# Antibody substitutions against methylated-DNA–protein-cysteine S-methyltransferase

The target was methylated-DNA–protein-cysteine S-methyltransferase: MQSKSFYAKVYKIVSKIPKGKVATYQTIARLAGSPGAARAVGTAMKNNPDMKTIPCHRVVGSDGKMRGYSAGIGIITKIQMLKAEGVDIVGDRAQLQTSAWKT

The starting antibody Fv, numbered sequentially along each chain, was: VH: EVQLVESGGGLVKPGGSLRLSCAASGFTFSYSVMHWVRQTPEKRLEWVATISDSGRYIYFPDSVKGRFTISRDNAKNSLYLQMNSLRAEDTAVYYCARPSVLVNPGHSLFLDVWGQGTTVTVSS VL: DIVMTQTPLSLSVTPGQPASISCKSSQRLTGGFGSSFFNWYLQKPGQSPQLLIYYASSRASGVPDRFSGSGSGTDFTLKISRVEAEDVGVYYCMQMFQVPLTFGGGTKVEIK

The predicted pose of the binder on its target:
Amino acid sequence: MQSKSFYAKVYKIVSKIPKGKVATYQTIARLAGSPGAARAVGTAMKNNPDMKTIPCHRVVGSDGKMRGYSAGIGIITKIQMLKAEGVDIVGDRAQLQTSAWKT
Amino acid sequence: EVQLVESGGGLVKPGGSLRLSCAASGFTFSYSVMHWVRQTPEKRLEWVATISDSGRYIYFPDSVKGRFTISRDNAKNSLYLQMNSLRAEDTAVYYCARPSVLVNPGHSLFLDVWGQGTTVTVSS
Amino acid sequence: DIVMTQTPLSLSVTPGQPASISCKSSQRLTGGFGSSFFNWYLQKPGQSPQLLIYYASSRASGVPDRFSGSGSGTDFTLKISRVEAEDVGVYYCMQMFQVPLTFGGGTKVEIK
């Protein structure tokens, strides 16, 4: 499936997402060199080895919806963390027009 | 004044079902994550369920998963807990609770406002 | 599951004297939100639990400054600098670091 170097790239890119911004799985996959690998980015987020330094809660679906989170109360914690960081959340969706990370 | 009022408790036989309600007032219910927490006769506190403001995300501990269902009606400012296949160990006072208002939402889901509780007794 | 162990189980305090309650978690509450996912509650006789301390050390609205929380990792402490009659009840610690969310067994505080 995806190589160790791909997952290392994903974690490095995700680590750069600023507080108050989000990126889509598709954007992370493209930046990691594999534009069709959004699902593999999702797997990398699920298996995040260090949530302290790799802010996987800042990775969302292309529709702004949350797909998963492994800490606290799952997706609910992810939404609350994003709100606290200044991400614009309406109806459980991150508002990409205002909160998407501009790479 | 923020208020949470639970109702629907009572005596039920093992294997039975019961539906609890929580009526909310004094805040914008549709913006709030909601919780159910129970207190056993031994005074232990146990988390039972959490539901997101939209109702889309729901979490349970393994002890009640598959037997309990949580839901909400934002138009009626009401939270519900459907309890099926009840067991003696489900005997408790059931509280609904909400976290702090959104002025400090993100780093904690701490249970700030609690209702007065409704008593569920599961006994032969 | 994270087990939260409180000591002592009960405490009898002369009014005006200090009290200290310990809570230990069975694993470190580490990460970007370690001790910030730790709370203290007081349940006064005949009442529902009320939030005292959130984020391990922050007092909830209306909580007197004689209450203070401290700790990180696995070891957390609640201190009451001068116990008053209104402080009687059962004190519970709680972790919200991961599901299932769990509480300590409680510490009963009485006045003597």
């Amino acid at each position: 499936m995806q190589s160790k170097s791909f997952y290392a790239k994903v974690y490095k890119i995700v680590s750069k997402i600023p507080k108050g911004k989000v990126a889509t799985y598709q954007t992370i996959a493209r930046l990691a060199g594999s534009p069709g690998a959004a699902r593999a980015v999702g797997t990398a987020m699920k298996n995040n080895p260090d949530m302290k330094t790799i802010p996987c809660h800042r990775v969302v679906g292309s529709d702004g919806k949350m797909r998963g989170y492994s800490a606290g109360i799952g997706i609910i914690t992810k939404i609350q963390m994003l709100k606290a960081e200044g991400v614009d959340i309406v109806g459980d969706r991150a508002q990409l027009q205002t909160s998407a990370w501009k790479t | 004044e923020v208020q949470l009022v639970e109702s629907g408790g009572g005596l039920v036989k093992p294997g039975g079902s019961l539906r609890l309600s929580c009526a909310a007032s004094g805040f914008t219910f549709s913006y709030s994550v909601m919780h159910w927490v129970r207190q056993t006769p031994e005074k232990r506190l146990e988390w039972v369920a959490t539901i997101s403001d939209s109702g889309r995300y729901i979490y349970f501990p393994d002890s009640v998963k598959g037997r309990f269902t949580i839901s909400r009606d934002n138009a009626k400012n009401s939270l519900y807990l459907q309890m099926n296949s009840l067991r003696a160990e489900d005997t408790a006072v059931y509280y609904c609770a909400r976290p702090s208002v959104l002025v400090n939402p993100g780093h904690s889901l701490f249970l700030d406002v609690w209702g007065q509780g409704t008593t569920v007794t599961v006994s032969s | 599951d994270i087990v939260m162990t409180q000591t002592p189980l009960s405490l009898s305090v002369t009014p005006g004297q200090p009290a200290s309650i310990s809570c230990k978690s069975s694993q470190r509450l580490t990460g970007g939100f370690g001790s910030s996912f730790f709370n203290w509650y007081l349940q006064k006789p005949g009442q529902s639990p009320q939030l005292l301390i959130y984020y391990a050390s922050s007092r909830a609205s209306g909580v007197p400054d004689r209450f203070s929380g401290s700790g990180s990792g696995t070891d957390f402490t609640l201190k009451i600098s001068r116990v008053e009659a209104e402080d009687v009840g059962v004190y519970y610690c709680m972790q919200m670091f991961q599901v299932p969310l769990t509480f300590g067994g409680g510490t009963k505080v009485e006045i003597k």

All structures and binding effects here were predicted by computation, not measured in a laboratory.

## Around target Ile73, Ile76 and Met81

Round 1 put glutamate in place of H:Pro99, which had no steady target contact (H: and L: mark the antibody's heavy and light chains; unprefixed residues are the target's). This yielded a far looser predicted binder, with no reliable pose. A charge near hydrophobic Ile73 and Ile76, or a reshaped loop, may have been responsible.

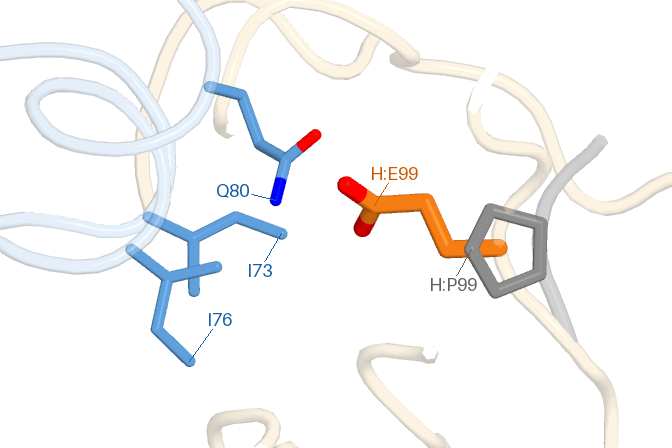
Glutamate (orange) in place of H:Pro99 (gray), overlaid on the earlier pose, with target Ile73, Ile76 and Gln80 (blue). In every panel, a dashed line is a polar contact in that particular model; a bond that most other predictions lack is treated as absent in the text.

Round 2 evaluated phenylalanine in place of L:Leu101, which rested against Ile73. It greatly hurt predicted binding and left the pose uncertain. The ring was probably too bulky.

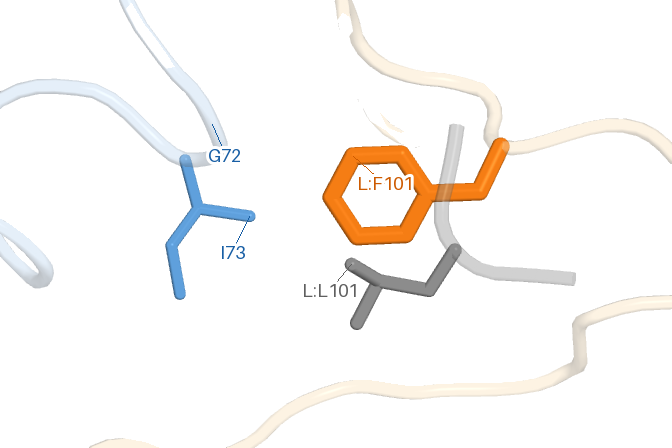
Phenylalanine in place of L:Leu101, with Gly72 and Ile73.

Round 3 entered phenylalanine in place of H:Leu109, which touched Ile73, Ile76 and Gln80, and aspartate in place of L:Phe33, which touched Met81. The prediction was a regression from the running best. No dependable pose emerged, and neither substitution could be blamed alone.

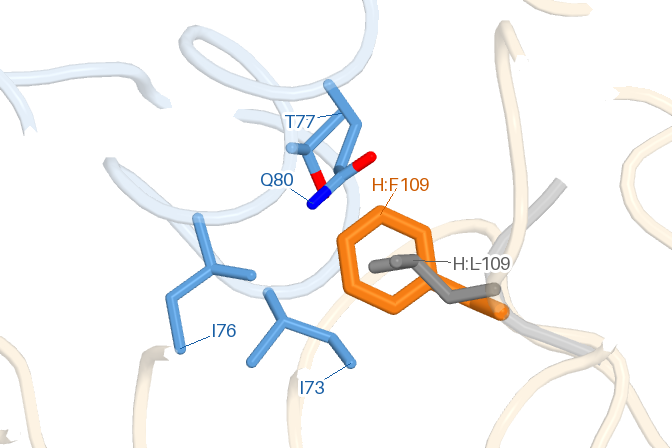
Phenylalanine in place of H:Leu109, with Ile73, Ile76 and Gln80.

Round 4 put alanine in place of H:Gly106, which grazed Met81 and Ala84, and threonine in place of L:Phe33, Met81's partner. The pair yielded a binder predicted to roughly match the running best. Alanine made no lasting contact and threonine only brushed Lys52, suggesting that the ring's contact with Met81 was dispensable.

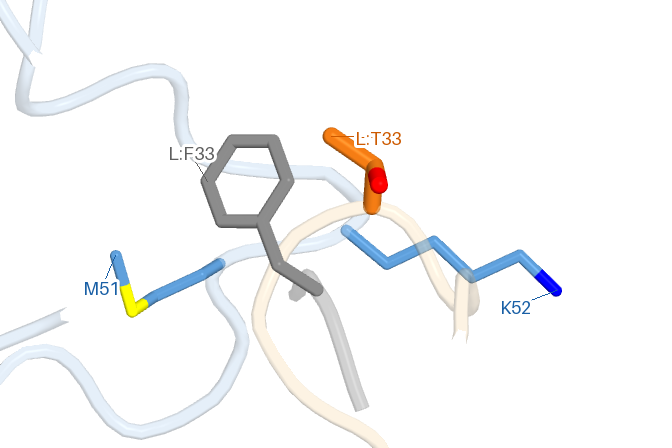
Threonine in place of L:Phe33, with Met51 and Lys52, the old binder overlaid on the new pose.

Round 5 evaluated asparagine in place of H:Arg56, salt-bridged to Asp92 but near like-charged Arg93, and isoleucine in place of H:Leu109, which touched Ile73, Ile76 and Gln80. They neither helped nor hurt predicted binding appreciably. Asparagine hydrogen-bonded to Asp92, isoleucine kept Ile73 and Ile76, and L:Phe33 reached Ala71, so similar chemistry apparently sufficed.

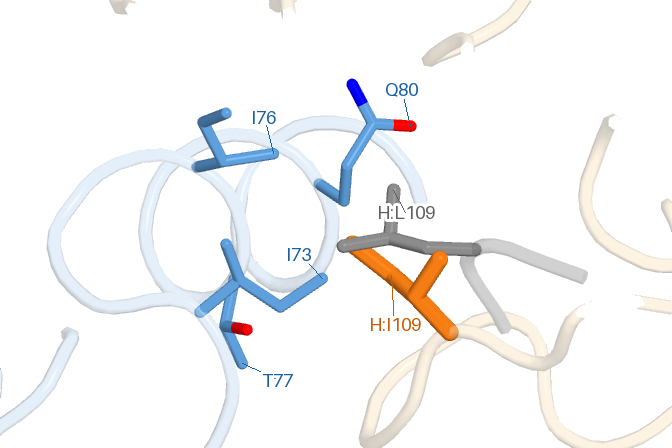
Isoleucine in place of H:Leu109, with Ile73, Ile76 and Gln80.

Round 6 entered glycine in place of H:Pro105, which skimmed Gln80 and Ala84. The prediction showed essentially no change from the running best. Glycine held no steady contact, and new backbone-involving hydrogen bonds elsewhere, to Asp92, Ile73 and Gln80, brought no evident benefit.

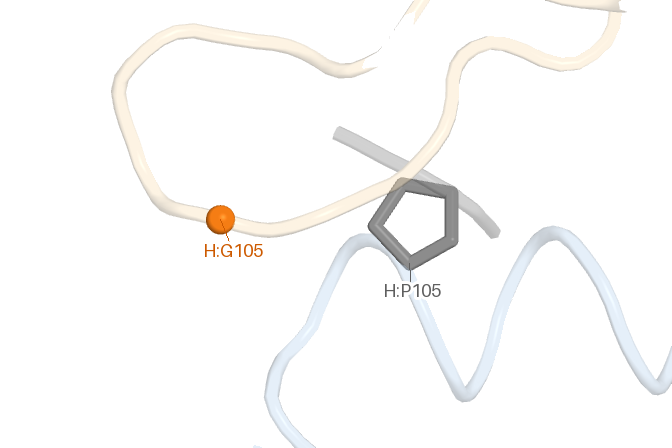
Glycine in place of H:Pro105, the old binder overlaid on the new pose, with no target residue close enough to draw.

## The heavy chain near target Asp92

Round 7 put phenylalanine in place of H:Tyr57, which lay against Ile75, Ile76, Ile79 and Asp92. This yielded a looser predicted binder without a settled pose. Only the hydroxyl had been removed, so it probably suited the polar edge by Asp92.

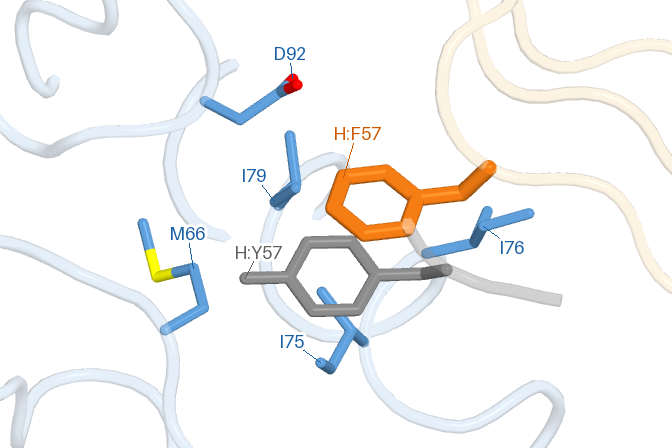
Phenylalanine in place of H:Tyr57, with Ile75, Ile76, Ile79 and Asp92.

Round 8 evaluated arginine in place of H:Ser52, which sat against Ile76, and leucine in place of H:Arg56, Asp92's salt-bridge partner. Together they severely hurt predicted binding, and the antibody could not be placed reliably. Arginine may have crowded Ile76, while leucine, unlike the earlier asparagine, offered Asp92 no polar side chain.

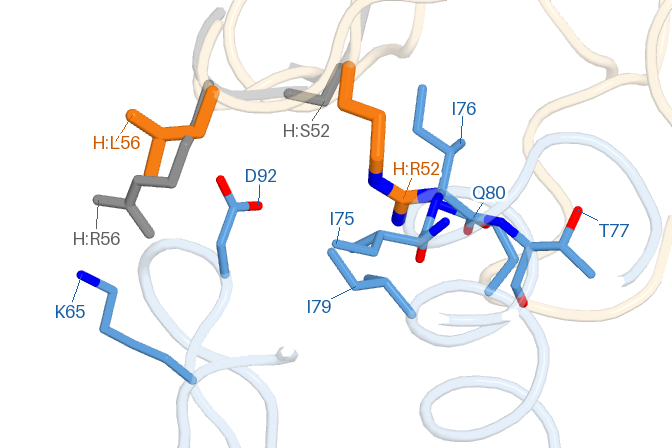
Arginine in place of H:Ser52 and leucine in place of H:Arg56, overlaid on the earlier pose, with Ile76 and Asp92.

## CDR-L1 near target Lys52 and Met81

Round 9 entered glycine in place of L:Phe33, which leaned on Met81. This was a predicted regression, with an unresolved pose. Since threonine had been tolerated in round 4, glycine's flexibility was a likelier cause than the missing ring.

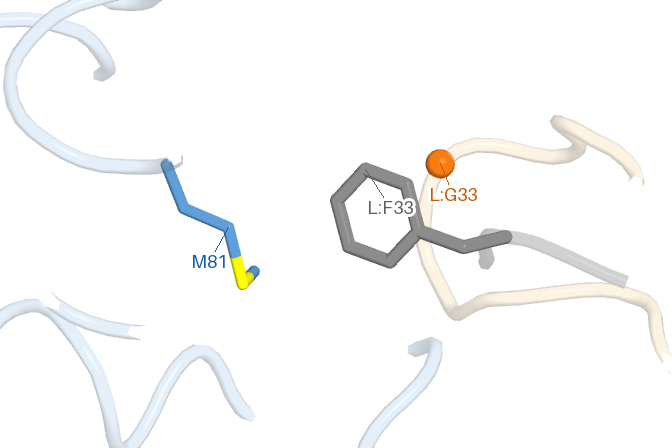
Glycine in place of L:Phe33, overlaid on the earlier pose, with Met81.

Round 10, still on the starting design, put tyrosine in place of L:Gly32, which scarcely reached Lys52. It yielded a far tighter predicted binder and became the running best. The tyrosine lay against Lys52, Thr53, Ile54, Pro55, His57 and Met81. Nearby, L:Thr30 gained contact with Lys52, and L:Phe33 formed a backbone hydrogen bond with it. The ring probably covered surface that glycine had left unused.

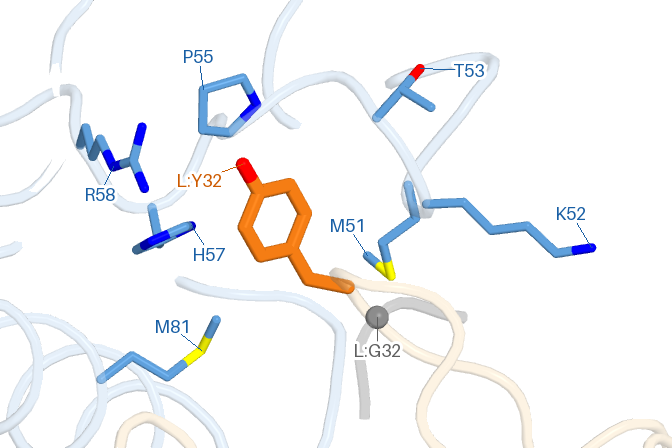
Tyrosine in place of L:Gly32, with Lys52, Thr53, Pro55, His57 and Met81.

## Both chains around target Ile73

Round 11 evaluated leucine in place of H:Tyr59, which touched Ile73, Gly74 and Ile76 and hydrogen-bonded to the Ile75 backbone, and glutamine in place of L:Arg28, near like-charged Lys52. They greatly hurt predicted binding. Leucine kept only Ile73, glutamine had no steady partner, and H:Thr50 and H:Leu109 lost contacts, although other residues reached Gln80. Losing the tyrosine plausibly outweighed any relief of repulsion.

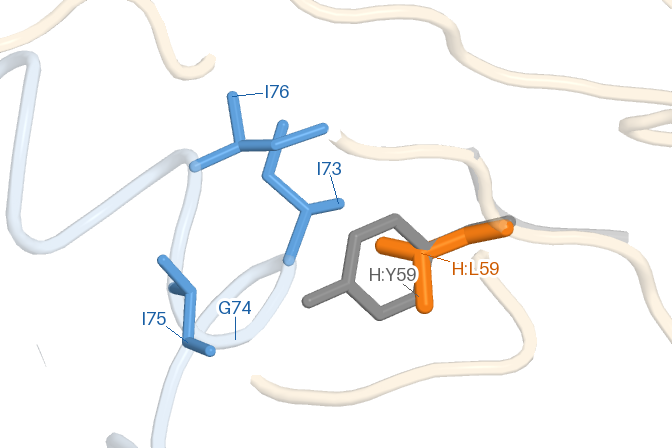
Leucine in place of H:Tyr59, with Ile73, Gly74, Ile75 and Ile76.

Round 12 entered lysine in place of H:Ser54, hydrogen-bonded to Asp92, and tryptophan in place of L:Met96, which grazed Gly72 and Ile73. The result was a large predicted regression. Lysine found no stable contact, tryptophan merely brushed Gly72, and H:Leu109 lost Ile73, though H:Tyr57 gained a hydrogen bond to Asp92. Either the lost serine bond or crowding near Ile73 could have mattered.

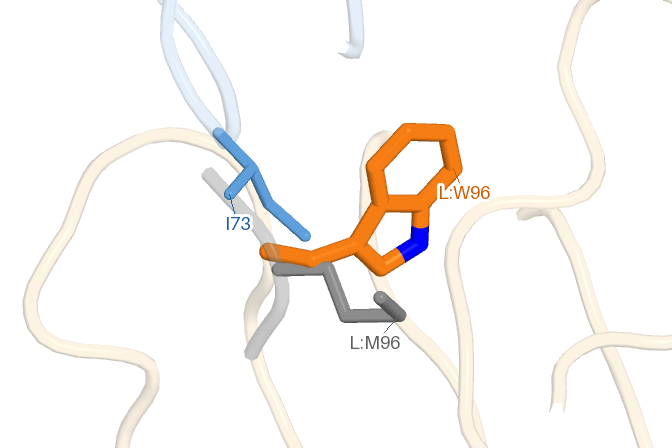
Tryptophan in place of L:Met96, with Ile73.

## The light-chain loops and CDR-H3

Round 13 put tyrosine in place of L:Phe33, whose backbone hydrogen-bonded to that of Lys52. This yielded a tighter predicted binder, the new running best. Tyrosine kept that bond and both touched and hydrogen-bonded to Glu85, while L:Tyr32 reached Arg58. The added hydroxyl likely gave the glutamate a suitable donor.

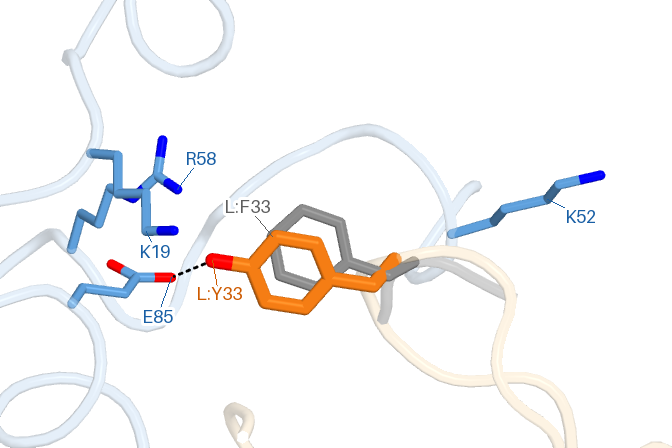
Tyrosine in place of L:Phe33, with Lys52, Arg58 and Glu85.

Round 14 evaluated leucine in place of L:Gln98, which skimmed Ser70, Ala71 and Gly72, and asparagine in place of L:Val99, which touched Ile73 and shared a backbone hydrogen bond with Gly72. They sharply hurt predicted binding. Leucine's contacts stayed faint, asparagine kept the Gly72 bond but lost Ile73, and L:Tyr33 lost its Lys52 bond. Despite new heavy-chain contacts with Ile76 and Gln80, a polar amide beside Ile73 was probably costly.

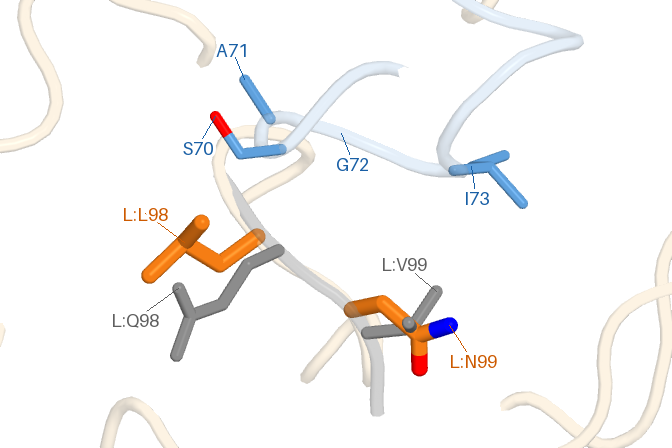
Leucine in place of L:Gln98 and asparagine in place of L:Val99, with Ser70 through Ile73.

Round 15 entered lysine in place of H:Leu102, which had no consistent target contact. Predicted binding was about unchanged from the running best. Lysine found no partner either, presumably because the position lay outside the interface.

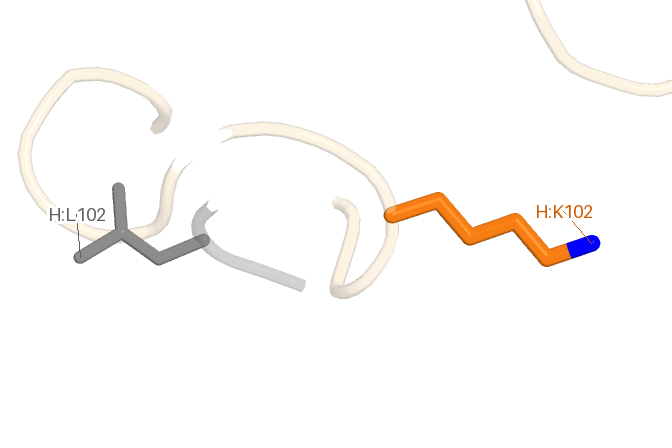
Lysine in place of H:Leu102, the old binder overlaid on the new pose, with no target residue near enough to show.

## The CDR-H2 and CDR-L1 flanks

Round 16 put asparagine in place of H:Ser54, hydrogen-bonded to Asp92, and isoleucine in place of L:Tyr32. That tyrosine by then covered Lys52 through Pro55, His57, Arg58 and Met81, and hydrogen-bonded to Arg58 and the Met51 backbone. The pair yielded a far looser predicted binder. Asparagine preserved the Asp92 bond, but isoleucine retained only Pro55, His57 and Met81. H:Asp53 also lost a salt bridge to Lys83, and L:Tyr33 its Lys52 bond. The shrunken light-chain footprint seemed the likelier cause.

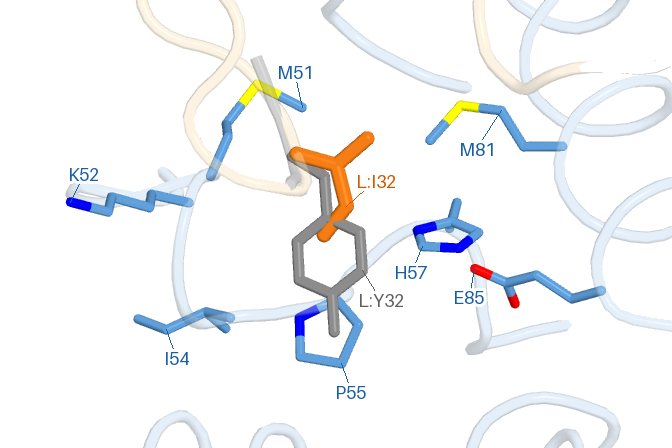
Isoleucine in place of L:Tyr32, with Lys52, Pro55, His57 and Met81.

Round 17 evaluated valine in place of H:Ile51, which lightly touched Ile76, and lysine in place of H:Asp53, salt-bridged to Lys83 though near like-charged Asp92. They greatly hurt predicted binding and left no trustworthy pose. Charge reversal beside Lys83 was a plausible cause, but was not tested alone.

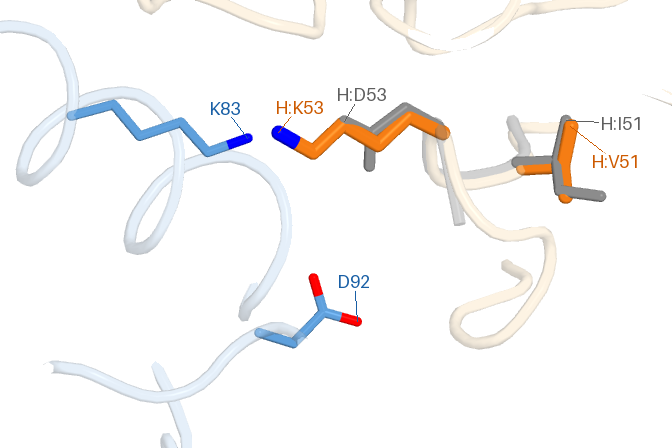
Valine in place of H:Ile51 and lysine in place of H:Asp53, overlaid on the earlier pose, with Lys83 and Asp92.

Round 18 entered glutamate in place of L:Thr30, which rested on Lys52, and tryptophan in place of L:Phe37, which lacked steady contact. The prediction was an improvement on the running best, and both were kept. Glutamate still touched Lys52 without forming a salt bridge, while tryptophan reached Ala71, Gly72, Thr77 and Met81. H:His107 also met Met81, and L:Arg28 came near like-charged Lys52. The larger ring probably filled a gap, though the two substitutions were never separated.

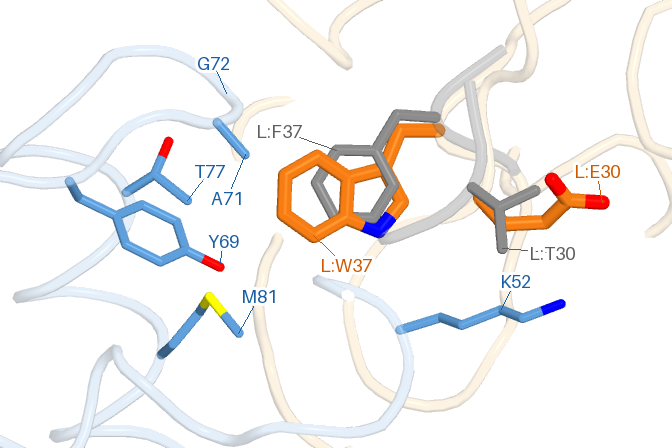
Glutamate in place of L:Thr30 and tryptophan in place of L:Phe37, with Lys52, Ala71, Gly72, Thr77 and Met81.

## The whole interface

The overall best design carried L:Glu30, L:Tyr32, L:Tyr33 and L:Trp37, all in CDR-L1, and was predicted to bind far better than the start: VH: EVQLVESGGGLVKPGGSLRLSCAASGFTFSYSVMHWVRQTPEKRLEWVATISDSGRYIYFPDSVKGRFTISRDNAKNSLYLQMNSLRAEDTAVYYCARPSVLVNPGHSLFLDVWGQGTTVTVSS VL: DIVMTQTPLSLSVTPGQPASISCKSSQRLEGYYGSSWFNWYLQKPGQSPQLLIYYASSRASGVPDRFSGSGSGTDFTLKISRVEAEDVGVYYCMQMFQVPLTFGGGTKVEIK

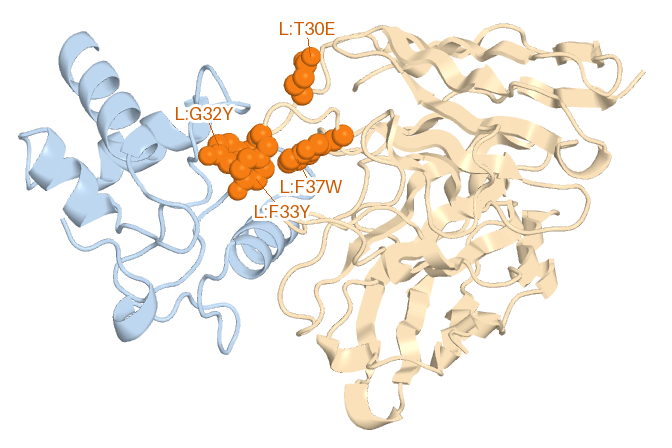
The final complex, with the target pale blue, the binder pale orange and the substituted side chains as orange spheres.

The predictions favored close-fitting, largely hydrophobic cover over Ile73 and Ile76. Tyrosine suited H:57 and H:59, where a ring could lie on isoleucines while offering a hydroxyl. Aliphatic side chains suited H:109, L:99 and L:101, and a small one appeared to suit H:52. At the rim, the favored designs kept hydrogen-bond donors at H:54 and H:56 for Asp92, and an acid at H:53 for Lys83.

The predicted gains came with large aromatics in CDR-L1: tyrosine at L:32 across the Lys52–Arg58 loop, tyrosine at L:33 for Glu85, and, less certainly, tryptophan at L:37 alongside glutamate at L:30. The predictions argued against glutamate at H:99, extra bulk at L:101, glycine at L:33 and removal of the H:Tyr57 hydroxyl. Paired substitutions also suggested avoiding aliphatic replacements for the interface tyrosines, a positive charge at H:53, and new bulk or polarity against the central isoleucines.